Designing an antibody against plastocyanin

The target was chloroplastic plastocyanin from Physcomitrium patens.

Target sequence: AATVKMGGDDGALGFYPKDISVAAGESVTFVNNKGFPHNVVFDEDAVPAGVKTEDINHEDYLNGPNESFSITFKTPGTYEFYCEPHQGAGMKGVVTVS

Starting antibody Fv, with heavy (HC) and light (LC) chains each numbered sequentially: VH: QVQLQESGPGLVKPSETLSLTCTVSGFSEEFYDDHWVRQAPGKGLEWLGVIYSNGNTHYNTPFTSRLTISVDTSKNQFSLKLSSVTAADTAVYYCARGGRLYFAHWGQGTLVTVSS VL: EIVLTQSPDFQSVTPKEKVTITCRASQSVRKKLHWYQQKPDQSPKLLIKHVSELLSGIPSRFSGSGSGTDFTLTINSLEAEDAATYYCQQSKKSPLTFGQGTKLEIK

In silico complex, binder last:
Amino acid sequence: AATVKMGGDDGALGFYPKDISVAAGESVTFVNNKGFPHNVVFDEDAVPAGVKTEDINHEDYLNGPNESFSITFKTPGTYEFYCEPHQGAGMKGVVTVS
Amino acid sequence: QVQLQESGPGLVKPSETLSLTCTVSGFSEEFYDDHWVRQAPGKGLEWLGVIYSNGNTHYNTPFTSRLTISVDTSKNQFSLKLSSVTAADTAVYYCARGGRLYFAHWGQGTLVTVSS
Amino acid sequence: EIVLTQSPDFQSVTPKEKVTITCRASQSVRKKLHWYQQKPDQSPKLLIKHVSELLSGIPSRFSGSGSGTDFTLTINSLEAEDAATYYCQQSKKSPLTFGQGTKLEIK
């Protein structure tokens, strides 16, 4: 299991950490911090074969501090994700599932 | 309610820099993102770029070499500078505020004509 | 870049008729599709966000539908004040893009 902070303590628009490793069947918990609203959306072209991003996306925005959600990863491989409202600021990350 | 107002010169000579300011009033949110959108006469809408409240910017690809968006938080203003303008840059320029990448708040627009 | 193609480019319409405008995306934008109305010499006005969510103050004759790549704006009994140009806009991926516009005029 892993925990990722959305937005830095100084308001930076990023995931902390942005590179995450978990075992298949483990979860990542995303915790809202600063710079919200935030969400987590996966790049349809950058997920393992057979993975439907609609099954793992969290499109609903988190609008307040300490709000959180978790995503469980079953298929090994790499998963690229980003925050939709802040993709222009480079707010993105990678989950590696092994 | 958030209100936006564009200001700046309406006439700019070719090869010079187009400079506009958007003044934002009624805003109290800590985190926001501000956009510039333009519309050539008789044409559609073109997104130019965004500046986030932390100062990060992102520009539409054709404009990356010529466009600068900046913010002055002490004045509740953000600005556009477009260098090396040509007649193709003649347009109505709008400022707009997002937050979820749709634009519920727009300025009234200001026409900038590029002419000798 | 996601290209949005609207149809028709122009339509001459009669009051009280049902009007539909389509927007097709070059790749899926899921539900990140929004509609604007722009009257002559005015700034755009957001009508609908996220495909079908009407903004406060927008008449109920406006509605939106679709998902993925195919979207429709419907005006269910056109009024004279609805003569305007309509734009779709996607927010799935940067850069943000608009359709080319659909102009409605009253016969």
């Amino acid at each position: 299991a892993a925990t990722v902070k959305m937005g830095g303590d100084d308001g930076a628009l990023g995931f902390y950490p942005k590179d995450i490793s978990v075992a298949a069947g483990e979860s990542v918990t995303f915790v809202n911090n600063k710079g919200f609203p935030h969400n987590v959306v996966f790049d349809e072209d950058a997920v393992p074969a057979g993975v439907k991003t609609e099954d793992i996306n969290h499109e609903d925005y988190l609008n307040g501090p300490n709000e959180s959600f978790s995503i469980t990863f079953k298929t090994p491989g790499t998963y690229e994700f980003y925050c939709e409202p802040h993709q222009g600021a480079g707010m993105k990350g990678v989950v590696t599932v092994s | 309610q958030v209100q936006l107002q564009e200001s700046g010169p309406g006439l700019v000579k070719p090869s010079e820099t187009l400079s506009l300011t958007c003044t934002v009033s009624g805003f109290s949110e800590e985190f926001y993102d501000d956009h510039w959108v333009r519309q050539a006469p008789g044409k559609g809408l073109e997104w130019l770029g965004v500046i986030y409240s932390n100062g990060n910017t992102h520009y539409n690809t054709p404009f990356t070499s010529r466009l600068t968006i900046s913010v002055d938080t002490s004045k509740n203003q953000f600005s556009l500078k477009l260098s090396s303008v040509t007649a193709a840059d003649t347009a109505v320029y709008y400022c707009a505020r997002g937050g979820r990448l749709y634009f519920a708040h727009w300025g009234q627009g200001t026409l900038v004509t590029v002419s000798s | 870049e996601i290209v949005l193609t609207q149809s028709p480019d122009f339509q001459s319409v009669t009051p009280k008729e049902k009007v539909t405008i389509t927007c097709r995306a070059s790749q899926s934008v899921r539900k990140k599709l929004h509609w604007y109305q722009q009257k002559p010499d005015q700034s755009p006005k957001l009508l609908i966000k996220h495909v079908s969510e009407l903004l406060s103050g927008i008449p109920s004759r406006f509605s939106g539908s679709g998902s993925g790549t195919d979207f429709t704006l419907t005006i269910n009994s056109l009024e004279a004040e609805d003569a305007a140009t309509y734009y779709c806009q996607q927010s799935k991926k940067s850069p943000l893009t608009f359709g080319q516009g659909t102009k409605l005029e009253i016969k």

All structures and outcomes described here were predicted by computation, and none was measured in the laboratory.

Trial 1 made the edit HC Arg100→Met in CDR-H3, and the calculation strongly disfavored it. The arginine had rested against target Pro37 and Tyr61 and formed a hydrogen bond to target Asn63. With methionine, the antibody could not be placed reliably, so there were no new contacts to interpret. The starting design was retained.

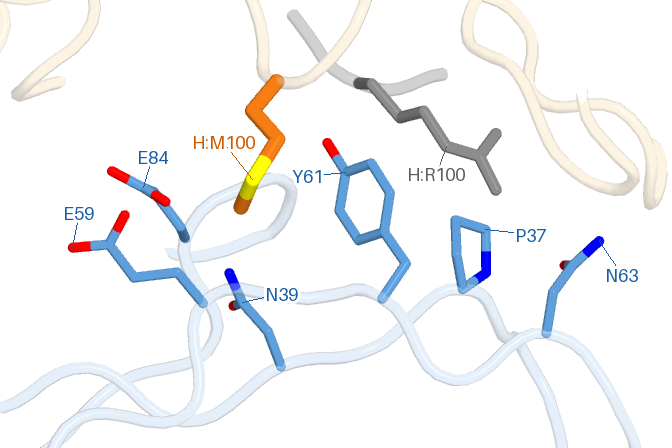
HC Arg100→Met is shown with the old side chain in gray, the new one in orange, and target residues including Pro37, Tyr61 and Asn63 in blue. Only one of the repeated predictions is pictured each time, with dashes for its possible hydrogen bonds; only those that persist from model to model count as bonds in the text.

In trial 2, HC Phe31→Tyr in CDR-H1 improved the modelled interface. Both rings lay against the target loop of Lys34, Gly35 and Phe36, so the contacts did not explain the gain. Tyrosine may have suited a partly exposed site by adding a polar hydroxyl while preserving aromatic packing. The edit was carried forward.

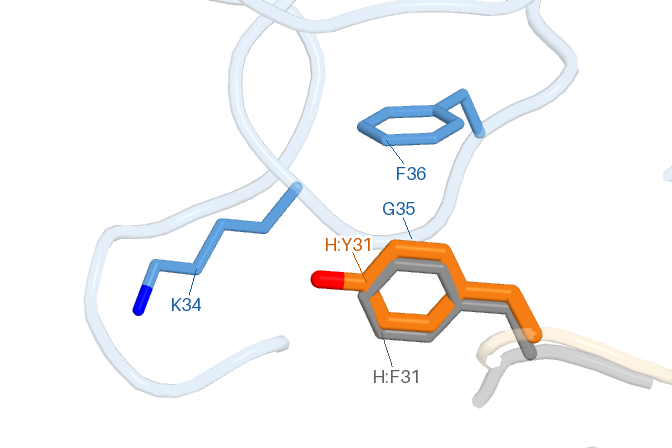
HC Phe31→Tyr is shown beside target Lys34, Gly35 and Phe36.

Trial 3 introduced HC Arg100→Asn, and the modelled interface deteriorated sharply. In place of the arginine's contacts with target Pro37, Tyr61 and Asn63, no dependable arrangement emerged. Asparagine may have been too short to span this patch, and the edit was dropped.

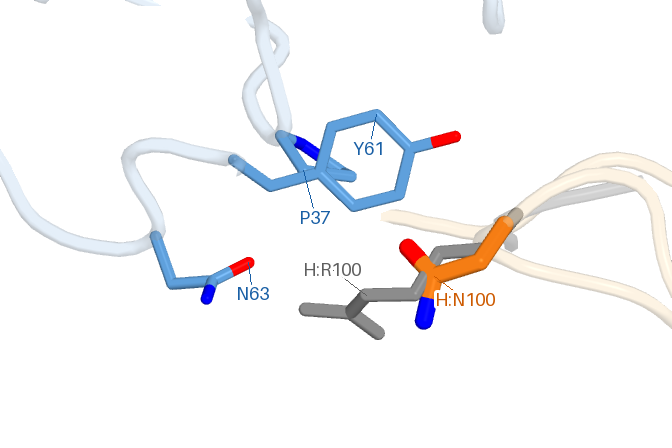
HC Arg100→Asn is shown with target Pro37, Tyr61 and Asn63.

Trial 4, HC Asn56→Ser in CDR-H2, came out about level with the best design so far. Asparagine had packed against target Ala89, which the smaller serine only grazed. Elsewhere, LC Arg30 gained a salt bridge to target Glu44 and a hydrogen bond to target Thr53. These changes brought no net benefit, and asparagine stayed.

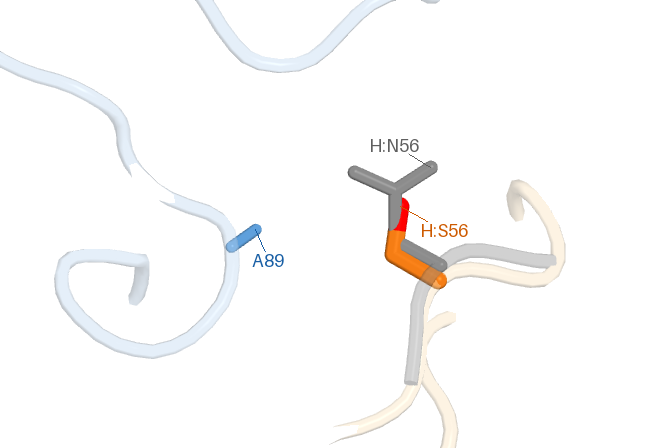
HC Asn56→Ser is shown next to target Ala89.

Trial 5 combined HC Arg100→Gly with LC Lys32→Arg in CDR-L1, a pair strongly disfavored by the calculation. Glycine gave up the side-chain contacts of HC Arg100, leaving a backbone hydrogen bond to target Tyr61. LC Arg32 kept the lysine's salt bridge to target Glu84 and added a hydrogen bond to the backbone of target Glu59. The antibody shifted, with HC Tyr31 trading target Lys34 for Pro37 and HC Tyr52 losing its hold on target Leu13 and Pro85. Removing the CDR-H3 side chain was a plausible cause, although this trial could not separate the edits. The pair was discarded.

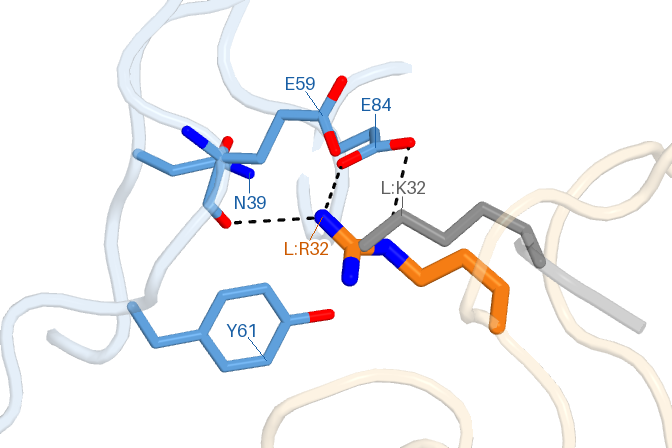
LC Lys32→Arg is shown with target Asn39, Glu59, Tyr61 and Glu84.

Trial 6 paired HC Ser53→Phe in CDR-H2 with LC Lys32→Arg, and the modelled interface improved. Serine had made no consistent contact, whereas phenylalanine packed against target Gly11, Leu13 and Gly35. Glycines leave the backbone accessible, and beside a leucine they can offer a good seat for a ring. LC Arg32 preserved the salt bridge to target Glu84, hydrogen-bonded to the backbone of target Glu59 and lay against target Tyr61, as its broad guanidinium group allows. Either edit or both could have supplied the gain, and both were carried forward.

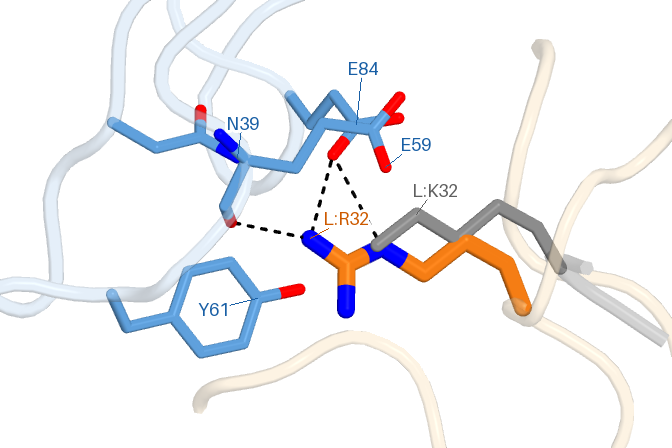
LC Lys32→Arg is shown amid target Asn39, Glu59, Tyr61 and Glu84.

In trial 7, HC Asn54→Thr in CDR-H2 made little difference. Both small polar residues packed against target Leu13, which may explain the tolerance. HC Tyr31 gained a hydrogen bond to the backbone of target Gly35, while LC Arg30 exchanged packing against target Glu59 for a salt bridge to Glu44. Threonine was not adopted.

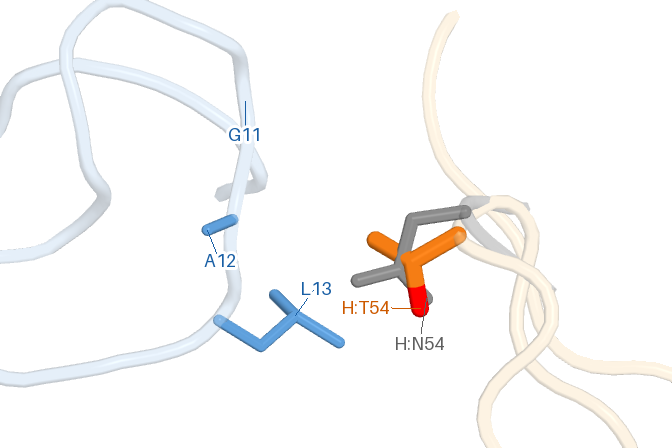
HC Asn54→Thr is shown near target Gly11, Ala12 and Leu13.

Trial 8 made HC Asn56→Ser together with LC Ser94→Ala in CDR-L3, and the calculation disfavored the result. HC Ser56 still packed against target Ala89. LC Ala94 formed a backbone hydrogen bond to target Gln87, which the serine had only brushed. These contacts did not account for the decline. Since the HC edit had been neutral alone, losing the LC hydroxyl was the likelier cause, though the background had changed. Neither edit was kept.

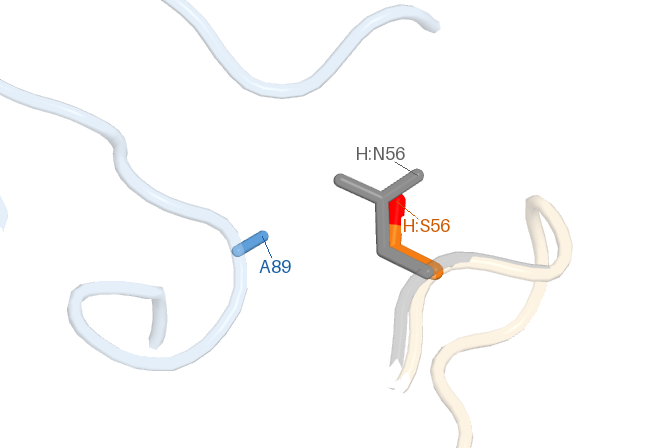
HC Asn56→Ser is shown with target Ala89.

Trial 9 tested HC Arg100→Gln, which was neither favored nor disfavored. Glutamine kept the packing against target Pro37 and Tyr61 but lost the hydrogen bond to Asn63. Target Tyr61 also gained a hydrogen bond from LC Arg32 and packing from LC His50. In this background, the positive charge and the bond to target Asn63 appeared dispensable. Arginine remained in place.

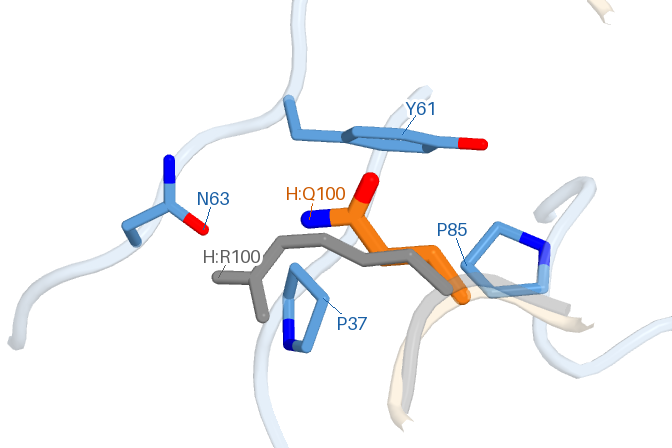
HC Arg100→Gln is shown with target Pro37, Tyr61, Asn63 and Pro85.

With HC Tyr52→Gln in CDR-H2 and LC Lys92→Tyr in CDR-L3, the modelled interface deteriorated greatly in trial 10. HC Tyr52 had covered target Leu13, His86, Gly88 and Ala89, while LC Lys92 had made a salt bridge to target Glu84 and a backbone hydrogen bond to Gln87. The edited antibody had no trustworthy placement. Losing the ring, the charge or both could have been responsible, and the pair was rejected.

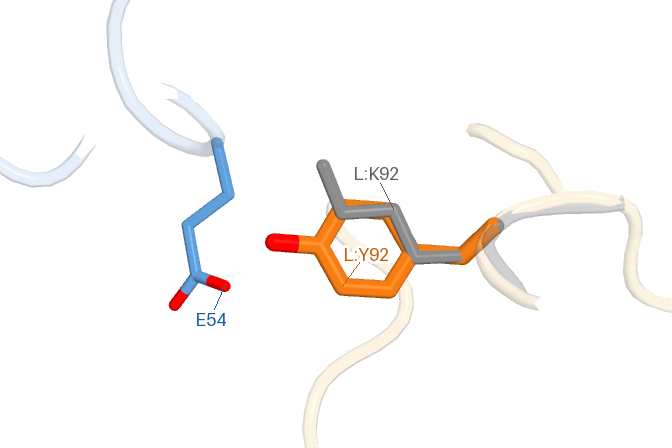
LC Lys92→Tyr is shown near target Glu54, with the old binder laid onto the new pose.

Trial 11 joined HC Gly99→Ser in CDR-H3 to LC Val51→Ala in CDR-L2, with an essentially unchanged outcome. Glycine had skimmed target Pro37 and Pro85, and serine settled more closely against Pro37. LC position 51 made no lasting target contact with either side chain. Neither edit was carried forward.

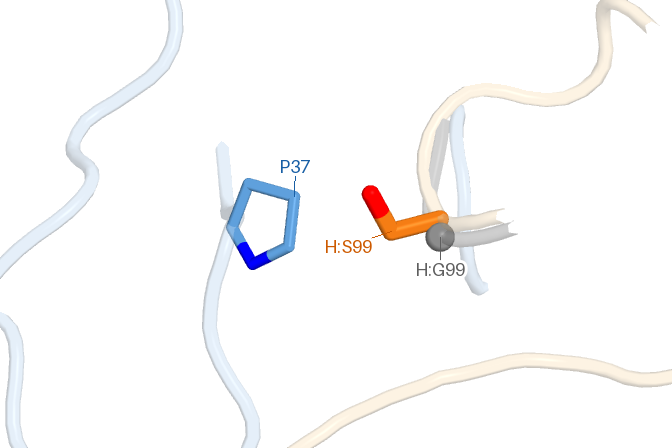
HC Gly99→Ser is shown beside target Pro37.

Trial 12 introduced HC His58→Asn in CDR-H2 and LC His50→Phe in CDR-L2, and was heavily disfavored. HC His58 had rested on target Gly88, but asparagine found no stable partner. LC His50 had lightly touched target Tyr61, whereas phenylalanine lay against target Glu59 and Asp60 in a different binding arrangement. Lost packing and a nonpolar ring beside acidic residues may each have contributed. Both histidines were retained.

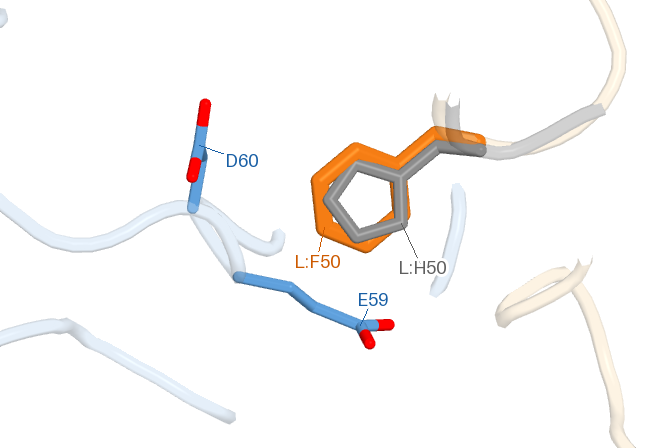
LC His50→Phe is shown with target Glu59 and Asp60, with the old binder superimposed on the new pose.

In trial 13, HC Asn56→Ser with HC Arg100→Tyr roughly matched the best design so far. Serine made only glancing contact with target Leu13 and Ala89. Tyrosine packed against target Pro37, Tyr61 and Asn63 and preserved the hydrogen bond to Asn63, apparently filling the arginine's role. HC Asn54 also gained a hydrogen bond to the backbone of target Gly11. The pair was not adopted.

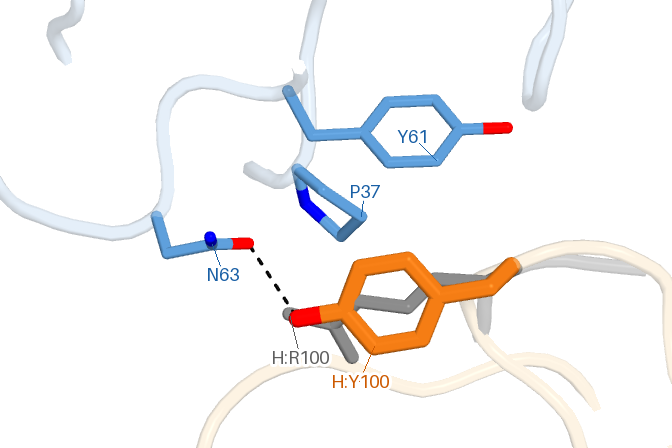
HC Arg100→Tyr is shown with target Pro37, Tyr61 and Asn63.

Trial 14 combined HC Tyr52→His and LC Ser94→Thr, and the modelled interface deteriorated. The smaller ring still met target Leu13, His86 and Ala89 but no longer covered Gly88. Threonine added packing and a backbone hydrogen bond to target Gln87. Elsewhere, the LC gained packing against target Glu59 and Tyr61, while HC Tyr31 lost target Lys34. Reduced aromatic coverage may have outweighed the additions, but neither edit was isolated, and both were dropped.

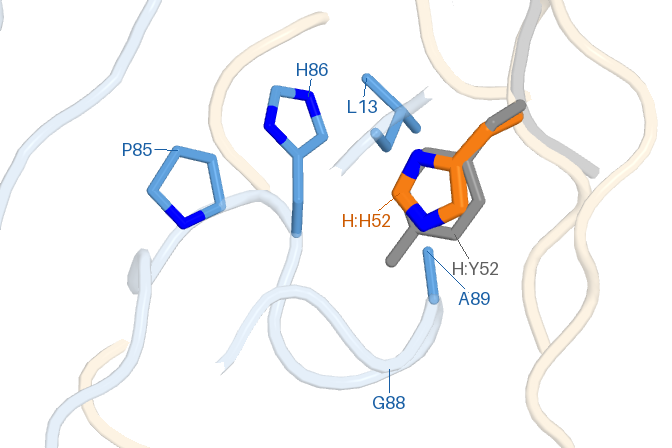
HC Tyr52→His is shown among target Leu13, Pro85, His86, Gly88 and Ala89.

Trial 15, HC Tyr31→Asn, was slightly disfavored. Asparagine kept contact with target Gly35 and hydrogen-bonded to the backbone of Phe36, but gave up the ring's packing against Lys34 and Phe36. HC Phe53 also lost target Leu13 and Gly35, and HC Asn56 lost target Ala89. New polar contacts, including salt bridges from LC Arg30 and Lys92 to target Glu44, may have softened the loss. Tyrosine stayed.

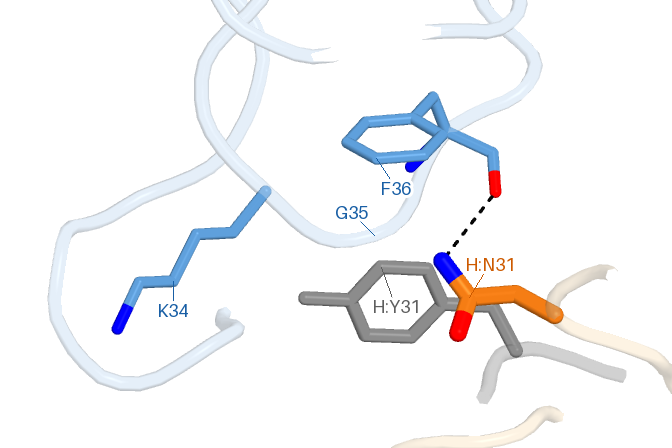
HC Tyr31→Asn is shown beside target Lys34, Gly35 and Phe36.

Trial 16 made HC Asp33→Ile in CDR-H1 and HC Gly98→Glu in CDR-H3, and the calculation favored the pair. Isoleucine packed against target Pro85, which aspartate had scarcely reached. Glutamate brushed the same proline, where glycine had made no regular contact. HC Leu101 gained packing against target Tyr61 and Glu84, and HC Asn54 bonded to the backbone of target Gly11, although LC Arg30 and Arg32 lost contacts with target Glu59. A hydrophobic side chain plausibly suited the proline ring better than a carboxylate, but the credit belonged to the pair. Both edits entered the best design so far.

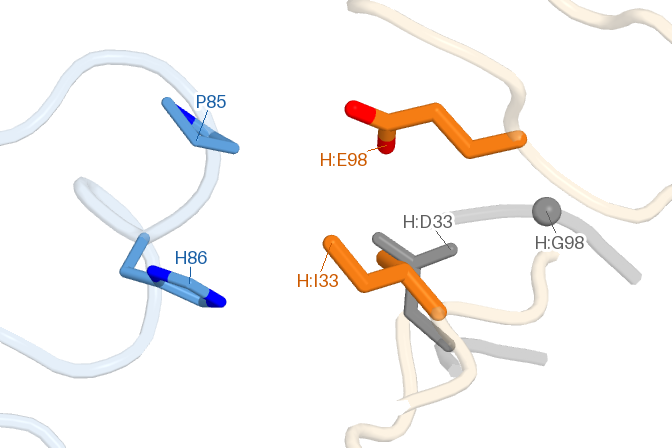
HC Asp33→Ile and HC Gly98→Glu are shown with target Pro85 and His86.

In trial 17, HC Asn56→Ser and HC His58→Phe left the modelled interface about as good as before. Phenylalanine rested on target Gly88 as histidine had, suggesting that either ring could serve. Serine loosened the contact with target Ala89, and HC Arg100 lost its packing against target Pro37. The edits were not kept.

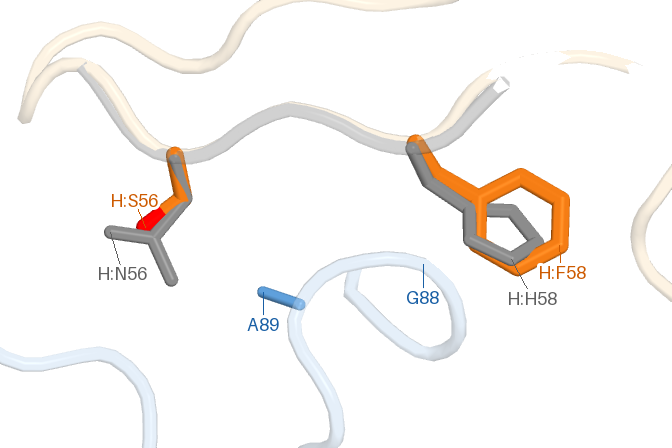
HC His58→Phe and HC Asn56→Ser are shown with target Gly88 and Ala89.

Trial 18 paired HC Asn54→Asp with HC Arg100→Tyr, and the modelled interface deteriorated severely. Asparagine had bonded to the backbone of target Gly11 and packed against Leu13, whereas aspartate only skirted that loop. HC Phe53 lost target Gly11 too. Tyrosine kept the packing against target Pro37 and Tyr61 without the bond to Asn63. Because tyrosine had been tolerated earlier, suspicion fell on aspartate, whose charged side chain cannot donate a hydrogen bond, though it was never tested alone. Both edits were discarded.

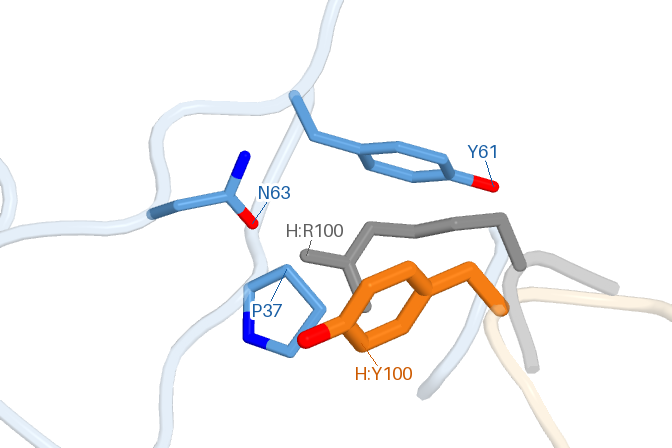
HC Arg100→Tyr is shown beside target Pro37, Tyr61 and Asn63.

Trial 19 tested HC Arg100→Leu, which the calculation mildly disfavored. Leucine packed against target Pro37, Tyr61 and Pro85 but could not hydrogen-bond to Asn63. HC Leu101 lost target Tyr61 and Glu84, and HC Phe53 lost target Gly11. Renewed LC contacts with target Glu59 and a bond from HC Tyr52 to the backbone of target Pro85 may have partly compensated. Arginine was retained.

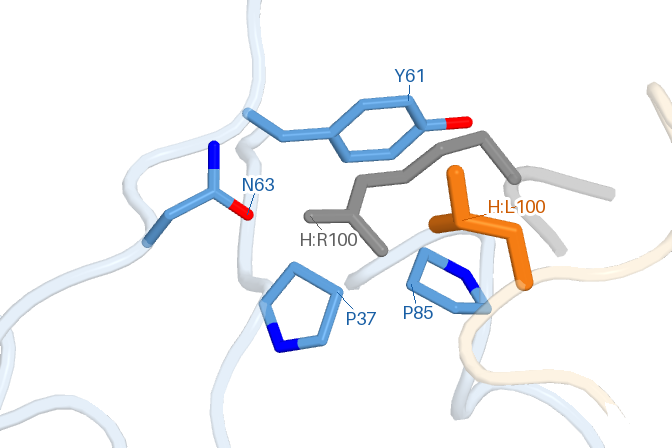
HC Arg100→Leu is shown with target Pro37, Tyr61, Asn63 and Pro85.

The best design overall came from trial 16 and carried HC Phe31→Tyr, Asp33→Ile, Ser53→Phe and Gly98→Glu, plus LC Lys32→Arg. The calculation favored it greatly over the start, and its interface was predicted with confidence.

Final sequence: VH: QVQLQESGPGLVKPSETLSLTCTVSGFSEEYYIDHWVRQAPGKGLEWLGVIYFNGNTHYNTPFTSRLTISVDTSKNQFSLKLSSVTAADTAVYYCAREGRLYFAHWGQGTLVTVSS VL: EIVLTQSPDFQSVTPKEKVTITCRASQSVRKRLHWYQQKPDQSPKLLIKHVSELLSGIPSRFSGSGSGTDFTLTINSLEAEDAATYYCQQSKKSPLTFGQGTKLEIK

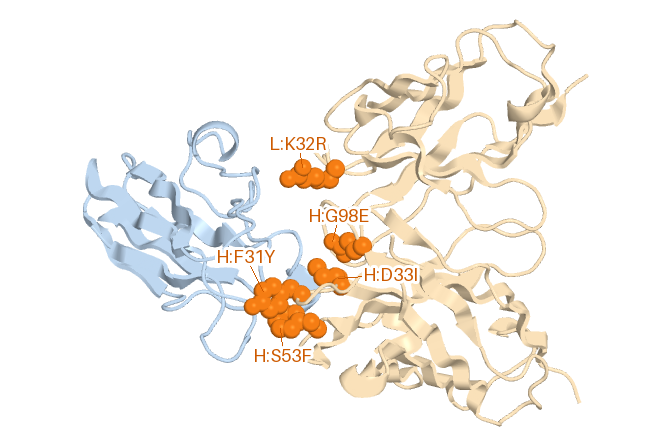
The whole final complex is shown with the target in pale blue, the binder in pale orange, and side chains that differ from the start as orange spheres.

Against this target, the predictions favored aromatic and hydrophobic HC side chains over the loops: Tyr31 on target Lys34 to Phe36, Tyr52 across target Leu13, His86, Gly88 and Ala89, Phe53 by target Gly11, Leu13 and Gly35, and Ile33 and Leu101 on target Pro85. HC Phe53 was favored jointly with LC Arg32, and HC Ile33 jointly with HC Glu98. HC position 54 accepted a small neutral polar residue, and HC position 58 accepted histidine or phenylalanine. On the LC, the positive charges of Arg30, Arg32 and Lys92 complemented the target's acidic Glu44, Glu59 and Glu84.

At HC position 100, the predictions favored a side chain that reached target Pro37 and Tyr61 and ended in a polar group. Arginine served, as did glutamine and, in one pairing, tyrosine. Leucine cost a little, while asparagine, methionine and the pair containing glycine cost much more, though differing backgrounds limited the comparison. With the caution owed to paired edits, the predictions also argued against an acid at HC position 54, a nonpolar ring at LC position 50, removing the ring at HC position 58, and replacing HC Tyr52, LC Lys92 or LC Ser94.